Student: How does a small helical binder grip the side of a β-sheet, where greasy side chains lie among charged ones and exposed backbone? The target is the bacterial sigma 54 modulation protein YhbH.

Target sequence: MEFPLDISFRNMDPSEAVETRIREKAAKLGRLYNRIIGCTVVVEAPHRHHHKGKLYSVHIDISVPGKDLVVDRAKPLDHAHEDVYLAVRDAFNAAERQLEDHARRMRGDVKNHPAARDGAVPPAE

Starting binder: MWSEEEIEQLERDYRRQVGRLRRRLKRLGLSREEIRRKIDRFAAYYRRRIRFYRRERRRRERQ

Predicted complex (target, then binder):
């Protein structure tokens, strides 16, 4: 993985298994876009007095040249997110979508750019 | 290959990233020591990466 990754846990002890899964997902992000500067992930366990379930939340911040892409999983209750691995999966799926949208915009899918210049997209070759 | 201008942009982006990380961790309530350790890891990674790119660029310029 060619960018630094910080993983923090709130309201729970750190878990090596969850960290391993997050590192795998973050590595996939690096394969989708080779200009990632850094990534931070926060996994927060549910508060115990919340009787509607035990929903995990996952926050992802991806730094790229010139801006940050942020995924904040503060959506309404989703019973799938009682499983921390599903919460991680869903957060990274959203991160992939944002990253792909960003990569597309940087390739000059905007009509203002001549196609020949867009043909010089700098993928890692 | 990274130009010197791209390396300088990386340094600016890295400083922005570290600032955001520090603020995030503070809002999460992590101790000052834990925040410092996490920031130092980020900084060490960036310094190695930037140093590598600058050395590689200088080597190619001499050839």
């Amino acid at each position: 993985m060619e960018f630094p990754l910080d993983i923090s846990f709130r309201n729970m002890d750190p878990s090596e298994a969850v960290e391993t899964r997050i590192r795998e997902k973050a590595a996939k992000l690096g394969r989708l876009y080779n200009r990632i500067i850094g990534c931070t992930v926060v996994v927060e366990a549910p508060h115990r007095h919340h009787h509607k379930g035990k929903l995990y939340s996952v926050h992802i911040d991806i730094s790229v040249p010139g801006k940050d892409l942020v995924v904040d999983r503060a959506k309404p209750l989703d019973h799938a997110h009682e499983d921390v691995y599903l919460a991680v999966r869903d957060a990274f799926n959203a991160a992939e979508r944002q990253l792909e949208d960003h990569a597309r915009r940087m390739r000059g899918d905007v009509k203002n750019h001549p196609a020949a210049r867009d043909g010089a997209v700098p993928p890692a070759e | 290959m990274w130009s010197e201008e791209e390396i300088e942009q990386l340094e600016r982006d890295y400083r922005r990233q570290v600032g955001r990380l520090r603020r995030r961790l503070k809002r999460l309530g992590l101790s000052r020591e834990e925040i410092r350790r996490k920031i130092d890891r980020f900084a060490a990674y960036y310094r190695r990466r930037i140093r590598f790119y600058r050395r590689e660029r200088r080597r190619r310029e001499r050839q």

Tutor: It has to cover the nonpolar patches without stranding polar groups, here using two helices. All structures and effects on binding that we discuss come from computation, not experiment.

Student: The first step makes the binder substitutions R20K+L28Q+G29R. R20 forms salt bridges with target D61 and D68, L28 meets target V42 and R10, and G29 grazes R10. What happens?

Tutor: Predicted binding is weaker, with no reliable placement for the binder. Lysine may bridge the acids less well, or the new arginine may repel target R10, but the effects can't be separated.

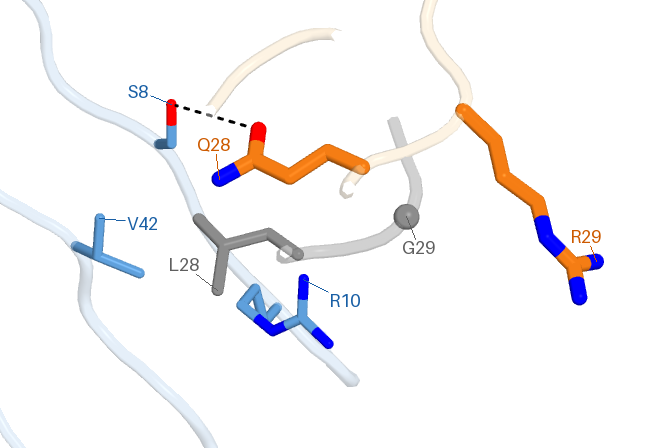
L28Q and G29R near target S8, R10 and V42, with old side chains gray, new ones orange and target residues blue. Only one of the repeated predictions is pictured each time, with dashes for its possible hydrogen bonds; the text counts only contacts that most of the models share.

Student: Back on the starting design, what about L28A+R49V? L28 lies against target V42, and R49 hydrogen-bonds to the backbone of target E2.

Tutor: Predicted binding is far weaker, and the arrangement is uncertain. Alanine covers less surface and valine's side chain can't hydrogen-bond, so either could contribute.

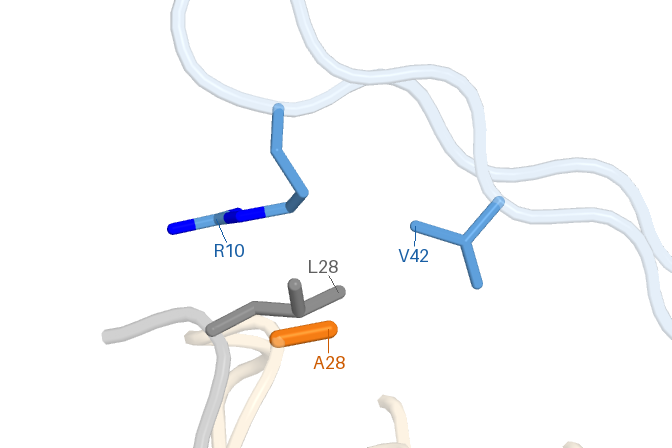
L28A beside target R10 and V42.

Student: Next is D13V+Q17A+R24T. D13 touches target I37 and P65 and bonds to the G66 backbone, while Q17 and R24 hydrogen-bond to target S63 and H59, respectively.

Tutor: The model finds no convincing complex and predicts much weaker binding. Changing several polar partners on the first helix at once may be too disruptive.

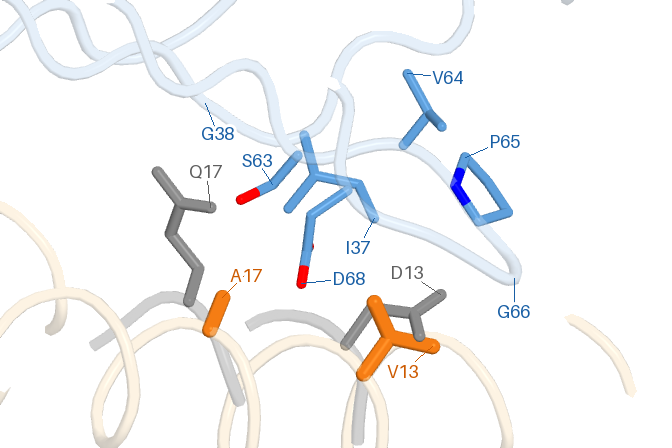
D13V and Q17A near target I37, S63 and G66.

Student: And D13H alone, at that contact with the target's G66 backbone?

Tutor: That suffices to make predicted binding far weaker. No dependable structure emerges, but I infer that small, acidic aspartate fits against this loop in a way the ring cannot.

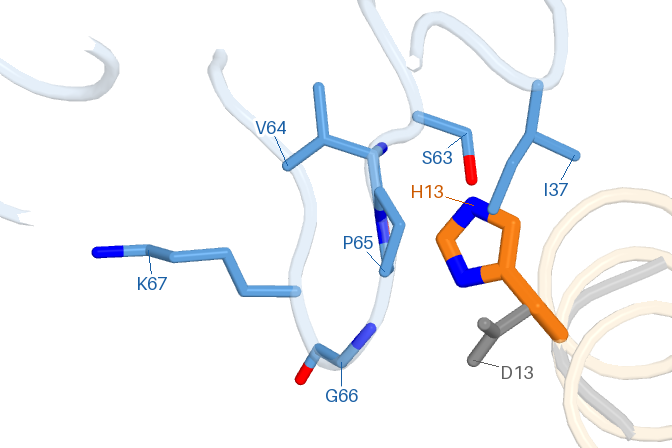
D13H laid onto the earlier design's pose, by target I37, P65 and G66.

Student: What of R16H? R16 pairs with target D68, bonds to the V64 backbone and rests against G66 and K67.

Tutor: Binding is predicted to be weaker, and the binder's position is unresolved. Histidine is shorter and mostly neutral, so it might fail to replace those contacts.

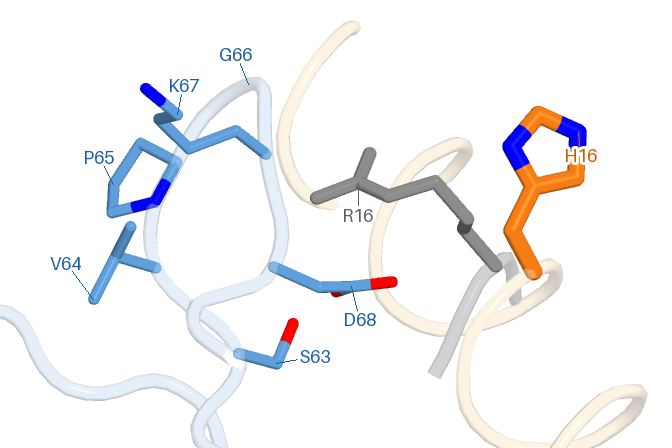
R16H near target V64, G66, K67 and D68.

Student: R16T+L25G+F42T changes that arginine too. L25 skims target D6 and S8, and F42 covers target P4, L5, D6 and T40.

Tutor: Again predicted binding is weaker, without a trustworthy structure. Glycine tends to loosen helices and threonine covers less than phenylalanine, so R16 needn't be the cause.

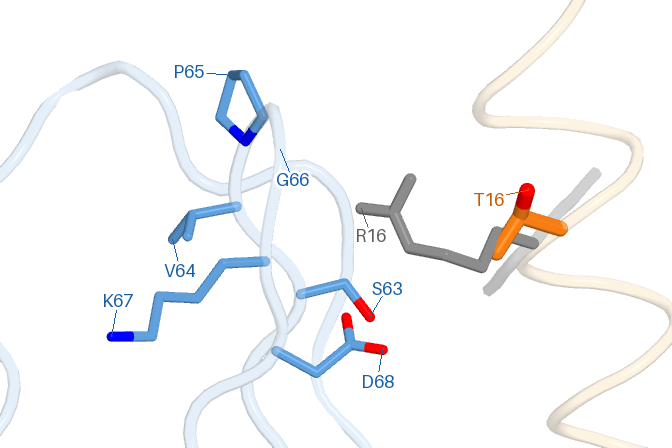
R16T near target V64, K67 and D68.

Student: How about Q17L? The glutamine sits against target G38 and hydrogen-bonds to S63.

Tutor: Predicted binding is stronger, making this the best design so far. L17 nestles against target I37 and S63. Covering this part of the sheet with a nonpolar, helix-friendly side chain apparently outweighs the hydrogen bond, even though binder R24, L28 and K38 lose some contacts.

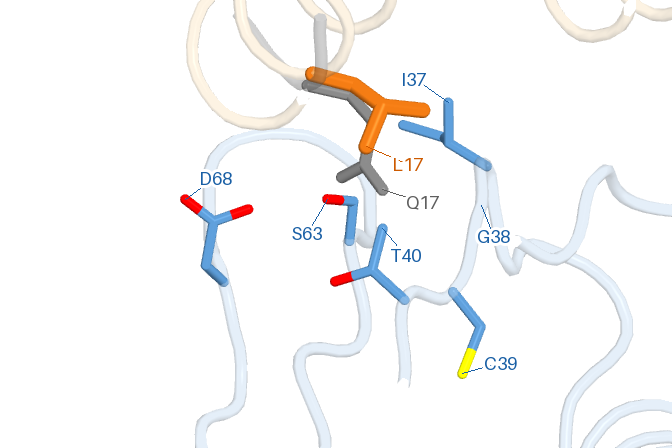
Q17L among target I37, G38, T40 and S63.

Student: On top of that comes K38R+R49N. K38 forms a salt bridge with target D6, and R49 bonds to the target's E2 backbone.

Tutor: The pair gives stronger predicted binding and is carried forward. R38 keeps the salt bridge and adds hydrogen bonds to target S8 and the I7 backbone, while N49 touches target P122. Arginine's branched tip can serve several partners along a strand, a plausible explanation, though neither substitution is isolated.

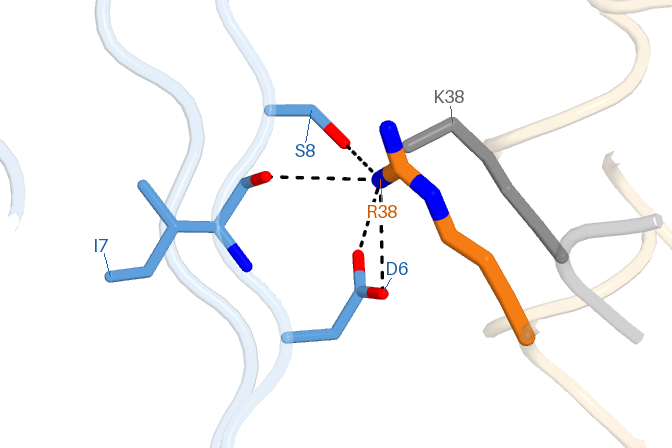
K38R alongside target D6, I7 and S8.

Student: Then R16V+L17A+R24T? R16 holds target D68 and the V64 and K67 backbone, L17 meets target I37 and S63, and R24 engages target V42, H59 and D61.

Tutor: Predicted binding is about the same, so the best design so far stands. V16 has no lasting contact, and A17 and T24 only brush the sheet. Binder Y14 now reaches target I37, which may compensate, but the contacts don't really explain this tolerance. Evidently neither arginine is indispensable here.

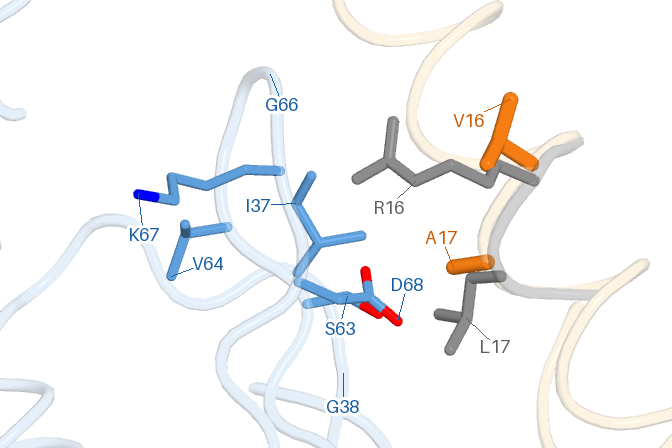
R16V and L17A near target I37, S63 and D68.

Student: What does R16W+L28K+R48L do? R16 has those same partners, L28 leans on target R10, and R48 has no regular partner.

Tutor: It leaves predicted binding much weaker and the complex poorly defined. Tryptophan might crowd the target's loop, or lysine might repel target R10.

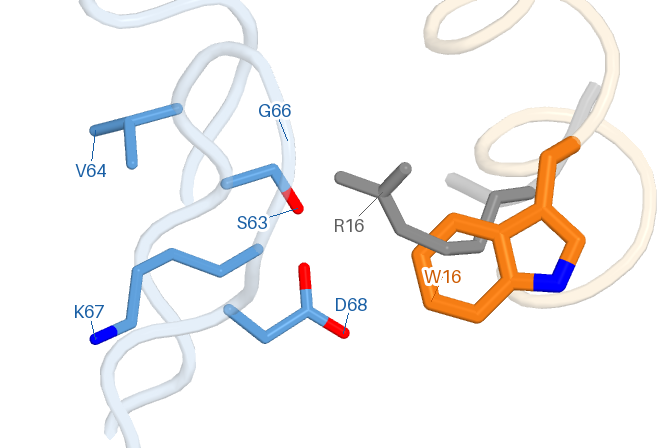
R16W by target V64, K67 and D68.

Student: And just R16I, replacing the partner of target D68?

Tutor: Far weaker binding is predicted, with no credible placement. Losing the salt bridge can't be the whole story, since similar valine was tolerated alongside other substitutions. The contacts leave that difference unexplained.

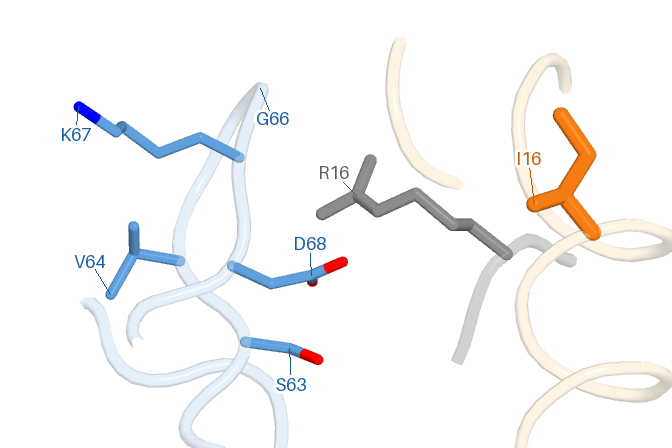
R16I superimposed on the earlier design's pose, near target V64, K67 and D68.

Student: Take D13Y+L17M+R20M. D13 bonds to the target's G66 backbone, L17 touches target I37 and S63, and R20 bridges target D61 and D68.

Tutor: Predicted binding becomes much weaker, and no arrangement is convincing. A ring at 13 recalls D13H, and methionine at 20 offers the acids no countercharge. Both are suspects, and M17 can't be judged separately.

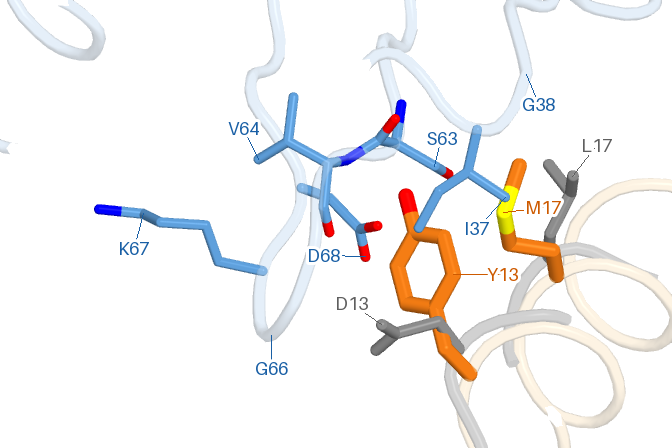
D13Y and L17M overlaid on the earlier design's pose, near target I37, S63, G66 and D68.

Student: What about F42L, where the ring lies across target P4, L5 and D6?

Tutor: Predicted binding hardly changes, and F42 stays. The binder shifts, L42 touches only target P4, and binder R16 gains contact with target G66. A sizeable nonpolar side chain may be enough here.

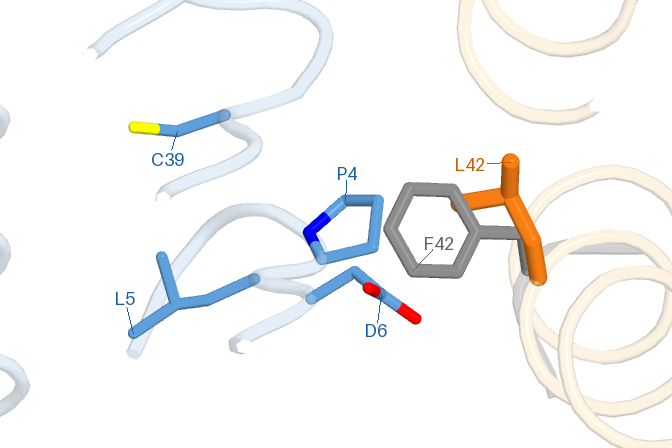
F42L beside target P4, L5 and D6.

Student: And W2Y? That tryptophan has no persistent contact with the target.

Tutor: Predicted binding is essentially level, so it isn't adopted. Tyrosine finds no partner either, as expected for a peripheral position, although binder L17 picks up target G38.

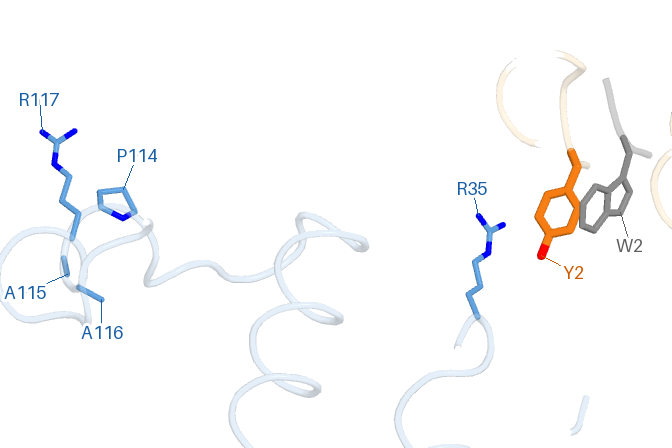
W2Y with target R35 and P114 to R117.

Student: Now K26E+Y45A+Y46H. Y45 lies along target E2, F3 and P4 and bonds to the E2 backbone. K26 and Y46 currently make no sustained contact.

Tutor: Predicted binding comes out stronger, and all three are kept. A45 touches target P4, H46 grazes it, and E26 stays clear. The binder repositions: its E6 and M1 bond to target R35, and its Y14 meets target I37. Meanwhile R16 loses its backbone bonds and D13 leaves target P65. Perhaps trimming the tyrosines permits a better seating, but no single substitution can take the credit.

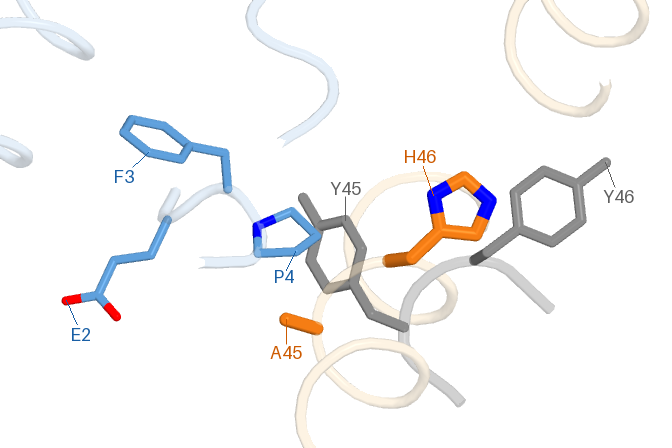
Y45A and Y46H near target E2, F3 and P4.

Student: What follows from L10M+F52R+E61L? Binder L10 rests on target I37, while F52 and E61 have no stable partners.

Tutor: Stronger predicted binding makes this the best design so far. M10 still covers target I37 and L61 remains unengaged, but R52 reaches target E2 and bonds to the N34 backbone. Binder N49 now touches target E2 and F3 and bonds to the I36 backbone. Binder M1 and W2 let go of target R35, and binder R27 no longer sits near like-charged target R10. The added backbone bonds may explain the gain, though the three substitutions come together.

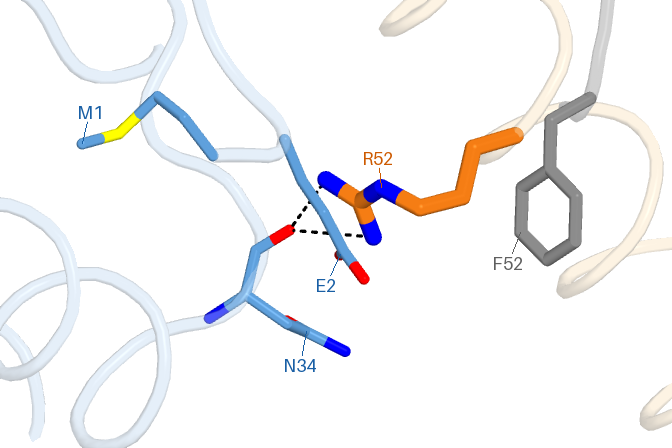
F52R near target M1, E2 and N34.

Student: Consider R24Y+F42A. R24 touches target V42 and hydrogen-bonds to H59, and F42 spans target P4, L5, D6 and T40.

Tutor: Predicted binding is weaker. Y24 keeps only target V42, A42 scarcely reaches target P4, and binder L21 loses target T40, although D13 regains target P65. Since leucine was tolerated at 42, alanine may simply be too small, but the lost H59 bond could also count.

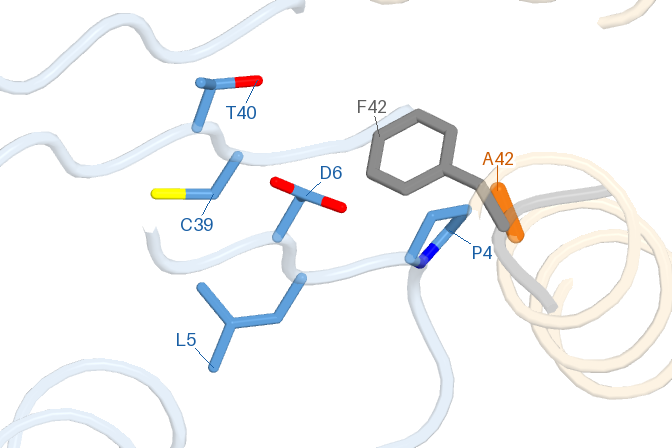
F42A by target P4, L5, D6 and T40.

Student: And Y14H, where tyrosine lies against target I37?

Tutor: The prediction is for weaker binding. H14 only skims I37, and binder R52 loses its bond to target N34, though W2 returns to target R35. The smaller, more polar ring probably covers the isoleucine less well.

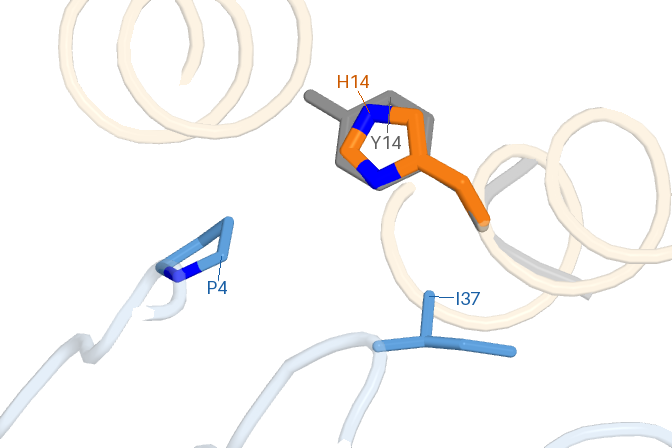
Y14H near target P4 and I37.

Student: What about L17E+Y53T? L17 sits on target G38 and S63, and Y53 against target R35.

Tutor: Predicted binding is far weaker. E17 still touches S63 but comes close to target D61, another acid, and T53 loses contact. Binder R24 also loses its bond to target H59, and N49 leaves target E2 and F3. Charge repulsion is a likely contributor, though Y53T may share the cost.

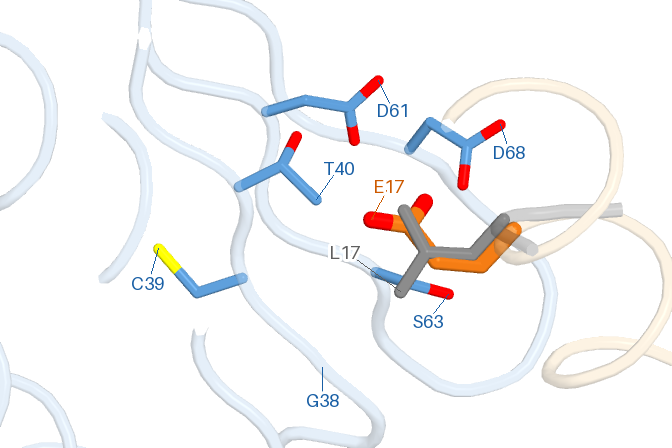
L17E among target G38, S63, D61 and D68.

Student: Which design is best overall?

Tutor: The one from the L10M+F52R+E61L step, which also carries Q17L, K38R+R49N and K26E+Y45A+Y46H. Its interface is confidently modelled, and its predicted binding is far stronger than the starting design's.

Final binder: MWSEEEIEQMERDYRRLVGRLRRRLERLGLSREEIRRRIDRFAAAHRRNIRRYRRERRRRLRQ

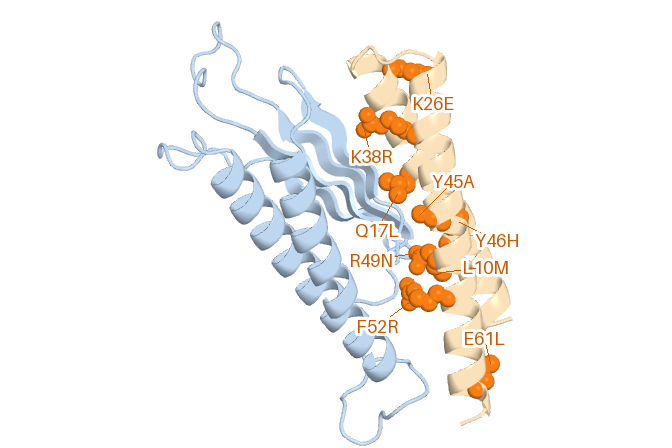
The whole final complex, with the target pale blue, the binder pale orange and side chains that differ from the start as orange spheres.

Student: So what does this target want from a binder?

Tutor: The predictions favor nonpolar cover on the sheet, with polar partners around it. On the first helix, that means M10 and Y14 over target I37, L17 over target G38 and S63, and L21 on target T40. D13 bonds to the target's G66 backbone. R20 pairs with target D61 and D68, E6 with target R35, and the more replaceable R24 with target H59.

On the second helix, they favor phenylalanine or leucine at 42 over target P4, R38 along target D6 to S8, and N49 and R52 bonding to the target's I36 and N34 backbone. A small residue is accommodated at 45. These preferences at 38, 45, 49 and 52 rest on combined substitutions.

They argue against a ring at 13 and histidine at 14. Position 16 needs caution: histidine or isoleucine alone gives weaker predicted binding, although R16 has no steady contact in the final design. More tentatively, avoid an acid at 17 near target D61, removing the positive charge at 20, or shrinking 42 to alanine or threonine.